# Design review: an antibody Fv against ribosomal protein bS20

The most distinctive residue at this site is a phenylalanine near the end of the target's chain, an aromatic ring set among small and positively charged neighbours on a helix. The target is small ribosomal subunit protein bS20 from a Gemmatimonadota bacterium, a highly basic protein, as suits one that sits against ribosomal RNA. The binder is an antibody Fv, a heavy and a light variable domain.

Nothing here was measured in a laboratory: the structures were modelled, and each effect was called from the score a structure prediction model gave the interface.

Target sequence: MPKMKSAKKSLRKSYEQRDRNKHITSTMRSAIKQVREAADATGGQEALARAISVIDVSQKKGVIHKNTASRYKSRLTHFVRGLG

Starting design, heavy then light chain: VH: QVQLQQSDAELVKPGASVKISCKASGYDFTDYARHWVKQKPEQGLEWIGYIKPSSGTTKYNEKFKGKATLTADKSSSTAYMQLNSLTSEDSAVYFCKMRAPDYWGQGTTLTVSS VL: DIVMTQSQKFMSTSLGNRVSVTCKASQNIKYYVAWFQQKPGQSPKTLIYSADERYSGVPDRFTGSGSGTDFTLTINNVQSEDLAEYFCQQGYTYPSTFGGGTKLEIK

A model of the two together, with the target as the first chain:
Amino acid sequence: MPKMKSAKKSLRKSYEQRDRNKHITSTMRSAIKQVREAADATGGQEALARAISVIDVSQKKGVIHKNTASRYKSRLTHFVRGLG
Amino acid sequence: QVQLQQSDAELVKPGASVKISCKASGYDFTDYARHWVKQKPEQGLEWIGYIKPSSGTTKYNEKFKGKATLTADKSSSTAYMQLNSLTSEDSAVYFCKMRAPDYWGQGTTLTVSS
Amino acid sequence: DIVMTQSQKFMSTSLGNRVSVTCKASQNIKYYVAWFQQKPGQSPKTLIYSADERYSGVPDRFTGSGSGTDFTLTINNVQSEDLAEYFCQQGYTYPSTFGGGTKLEIK
């Protein structure tokens, strides 16, 4: 009986974690897209700051690996520098 | 490979309108802002404005508010610029472009002739 | 609006020489300057971004320098295919603006 309740609890937590990860990933992808759509450096710097924050949260929550987070931030930073 | 293919040259009468297209291929159309640039012979380049295809958000150089209207069609990966109330001052080559990496369309020549 | 000034409208040089095209901004734009090459009948081609970063596929004889208000595109070992007009553009803030251009003639 305890093992069955533990298995049901683990399955429910797995579904909840998957749903949170989908939301985090969607938020991160939206933030990245807003950087890529930046039209000038001032707008790009604002979008970049928000995207870095969202990417850092995604890394802390384990949605993406630290190497992936670093690569995303590097690519977006380079993109914003190229707006001029 | 990213390509921006613009519509063909236009010859139009004063007072008419024209709609220039800019079709993207090789990239997700919604990832990057589309900019529009005007080039008159011997006068250089002017930035007209941009559209963010994912949201439809636009921003215009004040000189072109009321003259240019920017739209985008996600399903065809095409950005559009409509120019209204055409005069000889609107005769120019018009480019669409992306930034970082920079890709330019081939240009669309507009001739406004009475 | 930020005015980008290219004081030299026309320049002439010989093959193998070094030439510098200048661009001055009316206010501090940090490093948000791009340089373009345009040949007659063609679209502009990006050479330099971020004041000194060479765009992919651009020969290393093209270099950019400067920050703040004063920017330079330097072409070393000028080749015959460098016959073109060169423009600077600021991407710092709305509205984006271009320099008036510098036409390079090569003998």

Numbering runs sequentially along each chain. Binder residues carry the word heavy or light; the rest belong to the target.

In the starting model, heavy Tyr32 and heavy Ala100 packed on the target's Phe79, and heavy Asp31 formed a salt bridge with its Arg36. The light chain covered the end of the same helix, with light Tyr32 against target Ala41 and Gly84. Light Gly91 and light Tyr92 paired backbone to backbone with the target around Ala41.

## 1. Heavy Y50I/A100W, light V33N

Heavy Tyr50, in CDR-H2, packed on target Ala39. Heavy Ala100, in CDR-H3, sat against Phe79 and Gly82, and light Val33, in CDR-L1, only grazed Gly84. For this triple mutant, we'd expect binding to be on par with the starting design's, so the start was kept.

Ile50 still packed on Ala39, and Trp100 kept Phe79 but not Gly82. Light Asn33 touched no more than valine had. Ala39 is small, so a nonpolar side chain may serve there about as well as an aromatic one.

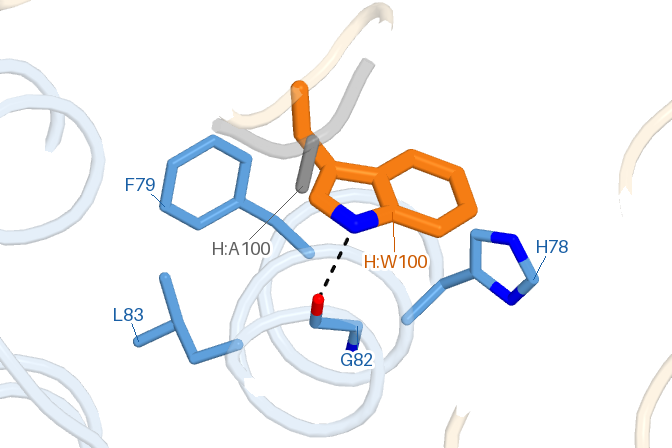
Heavy A100W beside target His78, Phe79, Gly82 and Leu83, with the old side chain in gray, the new one in orange and the target's residues in blue. These views use one predicted model apiece and draw its polar contacts as dashes; the description keeps to bonds found in a majority of the models.

## 2. Heavy R34L/R99L/A100S

Heavy Arg34, in CDR-H1, had no steady contact with the target. Heavy Arg99, in CDR-H3, hydrogen-bonded through its side chain to the backbone of target Ala39 and Leu83, and also packed on Leu83. Heavy Ala100 was as before. The triple mutant, scored against the target: a predicted gain in affinity. All three mutations were carried forward.

Leu99 exchanged the hydrogen bonds for packing on Ala39 and Leu83, while Ser100 still packed on Phe79 and Gly82. Removing two positive charges next to a basic target may have helped, though the trial cannot say which mutation mattered.

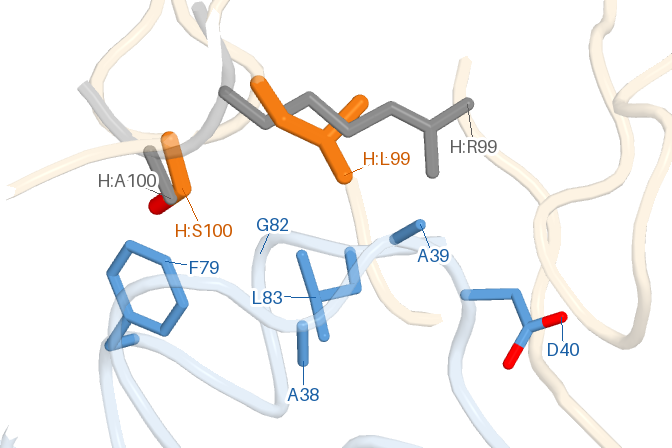
Heavy R99L and A100S beside target Ala38, Ala39, Asp40, Phe79, Gly82 and Leu83.

## 3. Heavy Y32I/H35Y, light V33P

Heavy Tyr32 packed on target Arg36 and Phe79, and heavy His35, also in CDR-H1, packed on Ala39. Light Val33 still only grazed Gly84. Judged against the best design so far, this mutant's predicted hold on the target was far looser, and it was dropped.

The model did not settle on a placement for the mutant, so there were no new contacts to read. Tyrosine is bulkier than histidine and may have crowded position 35, but the three mutations were never separated.

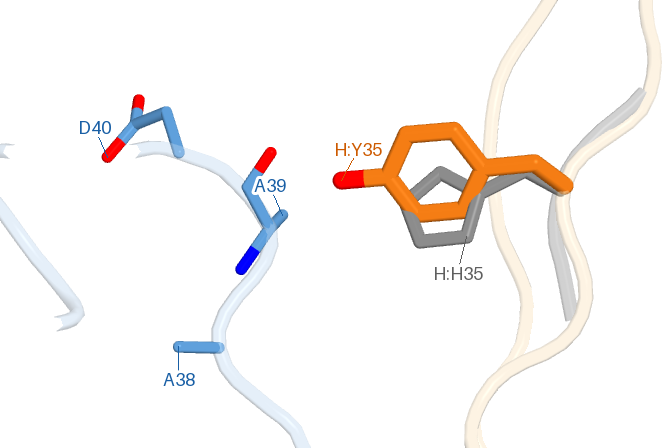
Heavy H35Y, laid onto the earlier design's pose, beside target Ala38, Ala39 and Asp40.

## 4. Heavy Y32W/Y50K, light Y92T

Heavy Tyr32 held Arg36 and Phe79, and heavy Tyr50 packed on Ala39. Light Tyr92, in CDR-L3, packed on target Thr42 and hydrogen-bonded to it through its backbone. Predicted affinity after these mutations stood far below that of the best design so far, which remained in place.

Again the model gave no trustworthy arrangement to inspect. Lys50 would bring a positive charge to a basic target, which may be part of the trouble, but the blame cannot be divided among the three.

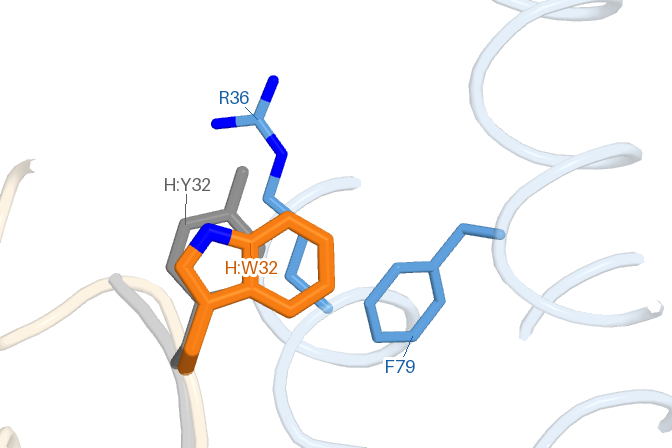
Heavy Y32W, laid onto the earlier design's pose, beside target Arg36 and Phe79.

## 5. Light V33L

Light Val33 was tested alone here, from its place at the edge of the interface near target Gly84. Per the run, V33L appeared to be neutral for predicted binding, and valine stayed.

Leu33 made the same glancing contact. Both side chains are nonpolar and similar in size, so little change would be expected.

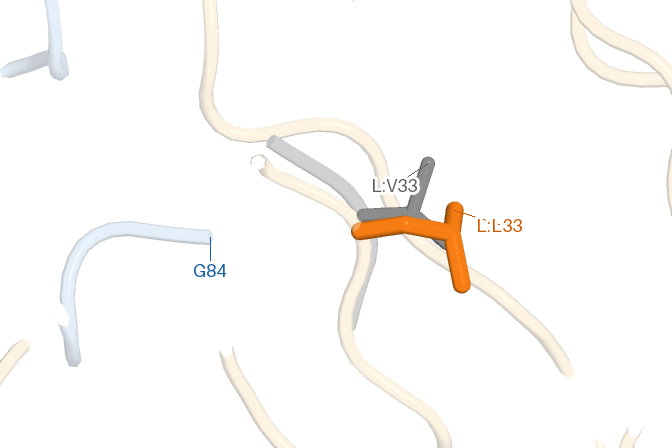
Light V33L beside target Gly84.

## 6. Heavy Y32V, light Y32I/T93F

Heavy Tyr32 covered Arg36 and Phe79. Light Tyr32 packed on target Ala41 and Gly84 and hydrogen-bonded to Gln45, while light Thr93 lightly touched Asp40 and Thr42. For this mutant, we'd expect binding to be level with that of the best design so far, which was not replaced.

Heavy Val32 kept only a faint touch on Arg36. Light Ile32 held its packing but lost the hydrogen bond, and Phe93 found no steady partner. Heavy Thr30 and heavy Asp31 both gained contacts with target Lys33, the latter a salt bridge, while heavy Lys52 and heavy Leu99 lost packing. The new charge pairing may have offset some of the losses.

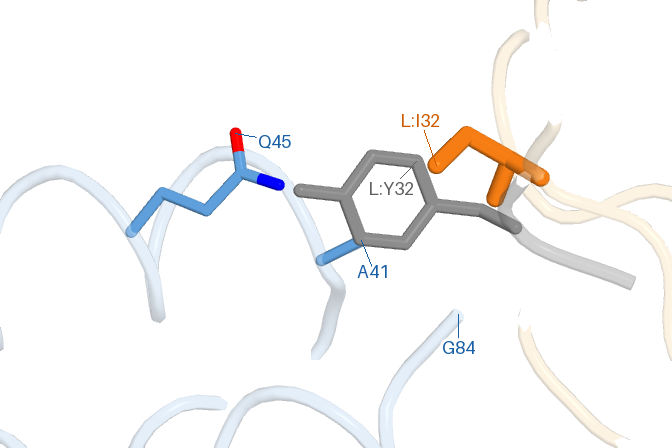
Light Y32I beside target Ala41, Gln45 and Gly84.

## 7. Light Y94L

Light Tyr94, in CDR-L3, gave the target one steady contact, a hydrogen bond from its backbone to Asp40. Variant Y94L, scored against the target: a predicted gain in affinity. It became the best design so far.

Leu94 kept that backbone hydrogen bond, and its side chain now packed on target Ala39 and Asp40. A compact nonpolar side chain probably suits the small alanine better than tyrosine did. As the only mutation made, it can take the credit.

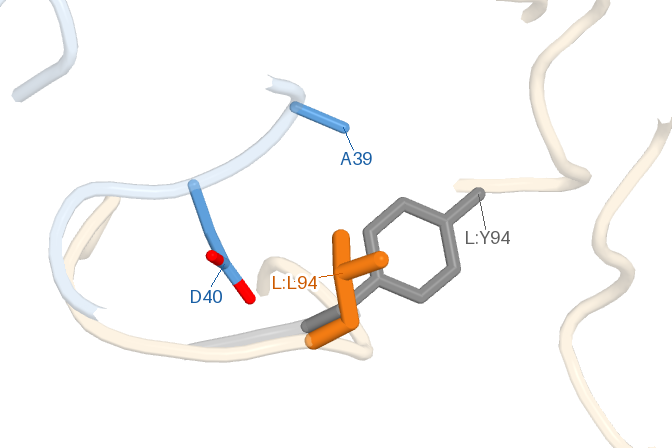
Light Y94L beside target Ala39 and Asp40.

## 8. Heavy S100A, light V33L/E53D

The side chain of heavy Ser100 hydrogen-bonded to the backbone of Phe79, and the residue packed on Phe79 and Gly82. Light Glu53, in CDR-L2, formed a salt bridge with target Arg81, and light Val33 was still marginal. Judged against the best design so far, the mutant's predicted hold was neither firmer nor looser, and nothing was carried forward.

Ala100 kept only the packing on Phe79. Asp53 preserved the salt bridge, and neighbouring light Asp52 added another to Arg81. That extra charge pairing may have made up for the lost serine contacts.

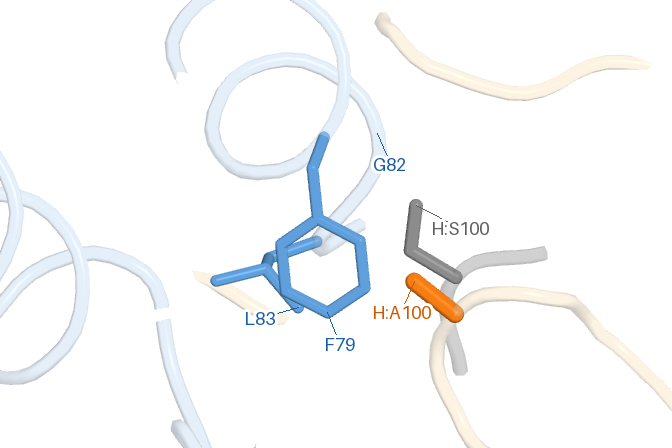
Heavy S100A beside target Phe79, Gly82 and Leu83.

## 9. Heavy F29L

Heavy Phe29, in CDR-H1, made no steady contact with the target. Predicted affinity after F29L stood level with that of the best design so far, and phenylalanine was retained.

Leu29 did not reach the target either, though heavy Leu99 lost its packing on Ala39. One nonpolar residue replaced another away from the contact surface, which fits a small effect.

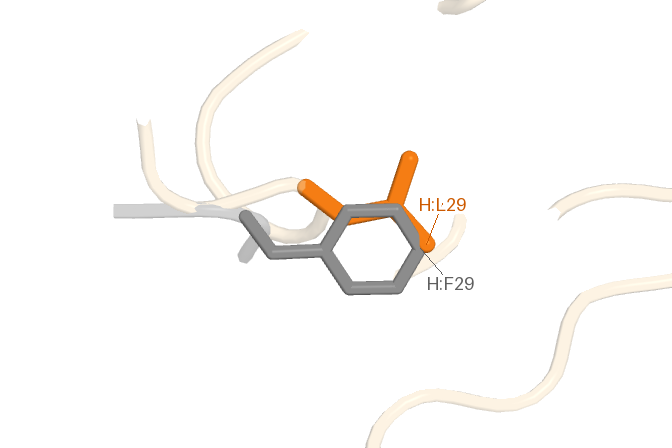
Heavy F29L, with no target residue close enough to be drawn.

## 10. Heavy T57K, light Y31K/V33L

Heavy Thr57, in CDR-H2, had no steady contact. Light Tyr31, in CDR-L1, brushed target Gln45 and Arg81, and light Val33 brushed Gly84. Per the run, this mutant appeared to be neutral for predicted binding, so the design stood unchanged.

Neither new lysine settled on the target. Light Tyr49 gained a hydrogen bond to His78, and light Glu53 packed on Arg81. Lysine is unlikely to pair with Arg81, since both are positive, and the contacts gained nearby may have balanced the change.

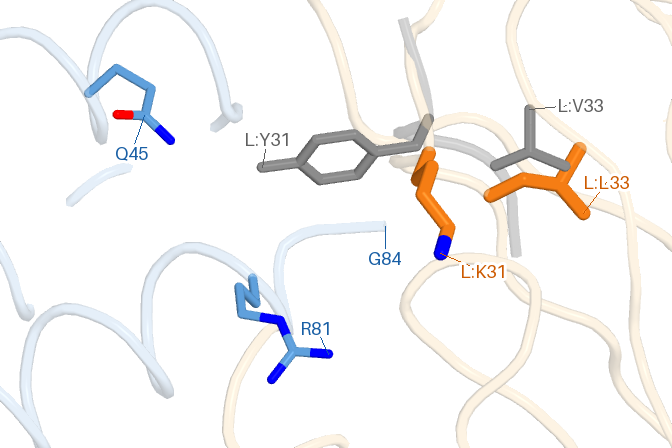
Light Y31K and V33L beside target Gln45, Arg81 and Gly84.

## 11. Heavy L99E

Heavy Leu99, one of the residues brought in by the second mutant, packed on target Ala39 and Leu83. For the L99E variant, we'd expect binding to be on par with that of the best design so far, and leucine was kept.

Glu99 made only passing contact with Gly82 and Leu83, as a charged side chain might beside nonpolar leucine. Heavy Ser100 picked up packing on Leu83, which may explain why the loss did not show.

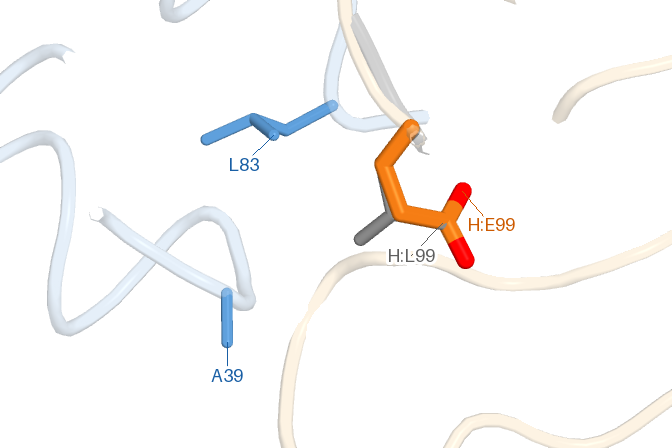
Heavy L99E beside target Ala39 and Leu83.

## 12. Heavy D31Y/Y32M, light T93N

Heavy Asp31 packed on Arg36 and formed a salt bridge with it, heavy Tyr32 packed on Arg36 and Phe79, and light Thr93 lightly touched Asp40 and Thr42. This triple mutant, scored against the target: no predicted change in affinity. None of it was adopted.

Tyr31 still packed on Arg36 without the salt bridge, and Met32 kept Phe79 alone. Light Asn93 gained packing and a hydrogen bond to Thr42, while heavy Ser100 lost Gly82. The polar gain at Thr42 may have offset the lost charge pair.

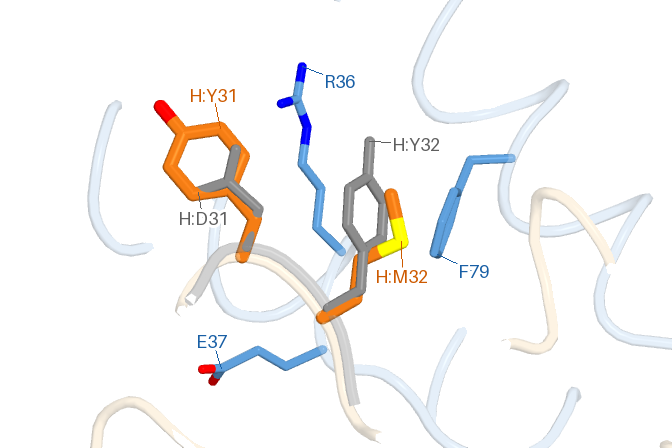
Heavy D31Y and Y32M beside target Arg36, Glu37 and Phe79.

## 13. Light V33L

This mutation was tried alone again, now with light Leu94 in place. Val33 still did little more than graze Gly84. Judged against the best design so far, the predicted hold was neither firmer nor looser, and valine stayed once more.

Leu33 behaved as valine had, and heavy Ala33 gained packing on target Glu37. The close match in size and polarity again fits the result.

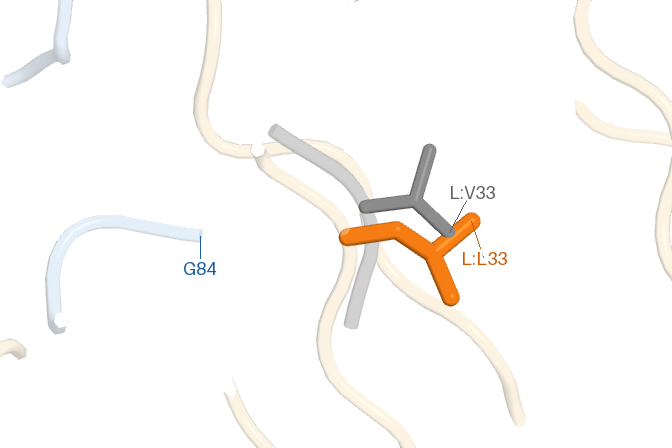
Light V33L beside target Gly84, in the design carrying light Leu94.

## 14. Heavy D102S, light K30E/V33L

Heavy Asp102, in CDR-H3, and light Lys30, in CDR-L1, had no steady contact with the target, and light Val33 had its usual slight one. Predicted affinity after these mutations stood above that of the best design so far, and all three were carried forward.

Light Glu30 now hydrogen-bonded to target Gln45, while Ser102 still touched nothing. V33L had just proved neutral alone in this same background, so the gain more likely involves K30E, D102S or both. Replacing a positive charge with a negative one near a basic target is a plausible contributor.

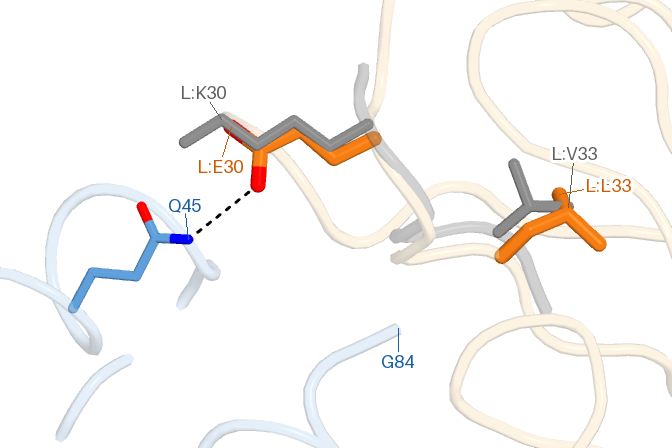
Light K30E and V33L beside target Gln45 and Gly84.

## 15. Heavy F29L, light Y31E/Y55F

Heavy Phe29 and light Tyr55, in CDR-L2, had no steady contact, and light Tyr31 only brushed Arg81. Per the run, this mutant appeared to boost predicted binding, and its three mutations joined the design.

None of the new side chains held the target steadily. Around them, light Tyr49 gained packing and a hydrogen bond at His78, and heavy Ser100 packed on Leu83, while heavy Leu99 let go of Ala39. A negative charge near Arg81 may help even without direct contact, but the contacts do not settle the cause. F29L had been neutral alone in an earlier background.

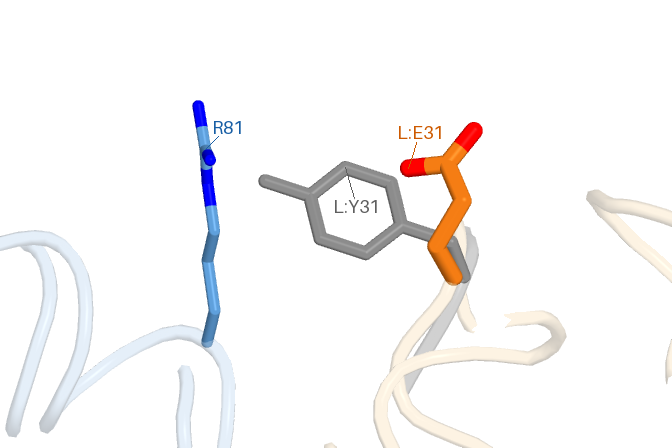
Light Y31E beside target Arg81.

## 16. Heavy D31E, light Y32W/Y92R

Heavy Asp31 formed its salt bridge with Arg36. Light Tyr32 packed on Ala41, Gln45, Val80, Arg81 and Gly84 and hydrogen-bonded to Gln45, while light Tyr92 packed on Thr42 and paired by backbone with Ala41 and Thr42. For this mutant, we'd expect binding to be level with that of the best design so far, and it was not adopted.

Heavy Glu31 only grazed Arg36 and Glu37. Light Trp32 kept all the packing but not the hydrogen bond, and Arg92 kept the backbone pairing. Tryptophan's broad aromatic surface probably preserved much of what tyrosine had offered.

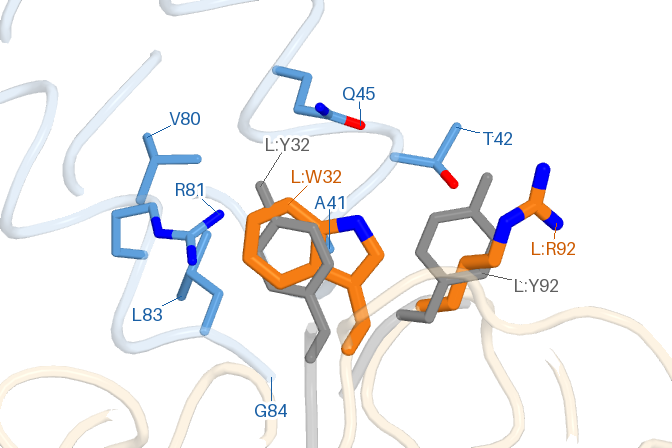
Light Y32W and Y92R beside target Ala41, Thr42, Gln45, Val80, Arg81, Leu83 and Gly84.

## The design that came out ahead

The fifteenth mutant finished as the best design, with predicted binding far stronger than the start's. It carries heavy F29L/R34L/R99L/A100S/D102S and light K30E/Y31E/V33L/Y55F/Y94L, and its modelled interface is confident.

Final design, heavy then light chain: VH: QVQLQQSDAELVKPGASVKISCKASGYDLTDYALHWVKQKPEQGLEWIGYIKPSSGTTKYNEKFKGKATLTADKSSSTAYMQLNSLTSEDSAVYFCKMLSPSYWGQGTTLTVSS VL: DIVMTQSQKFMSTSLGNRVSVTCKASQNIEEYLAWFQQKPGQSPKTLIYSADERFSGVPDRFTGSGSGTDFTLTINNVQSEDLAEYFCQQGYTLPSTFGGGTKLEIK

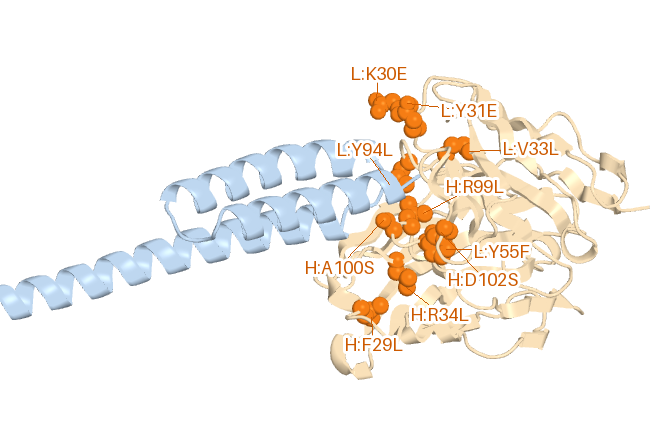
The whole final complex, with the target in pale blue, the binder in pale orange and the side chains that differ from the start as orange spheres.

## What this target wants from a binder

The clearest lesson is at light 94, where the predictions favor leucine against Ala39 and Asp40; it was the only mutation to bring a gain by itself. At light 30 and 31 they lean towards glutamate, in keeping with a basic target, though each arrived in company.

Heavy 32 faces Phe79 and Arg36. Tyrosine serves well, and valine and methionine held level within their groups. Heavy 31 can pair its negative charge with Arg36, but that salt bridge did not prove essential. At heavy 99 and 100, leucine and serine came in with a gain, yet glutamate alone at 99 cost nothing visible, and alanine at 100 was level in its group. Light 32 wants a side chain that packs on Ala41 and Gly84, and its hydrogen bond to Gln45 looks dispensable. Light 91 and 92 contribute mainly through their backbone. Light 33 accepts leucine without visible effect.

The predictions advise caution with tyrosine at heavy 35, lysine at heavy 50 and proline at light 33. Each appeared only in a mutant that fell far behind, so the suspicion is reasonable but unproven. Added positive charge has little to recommend it here, and testing the doubtful mutations one at a time would teach the most.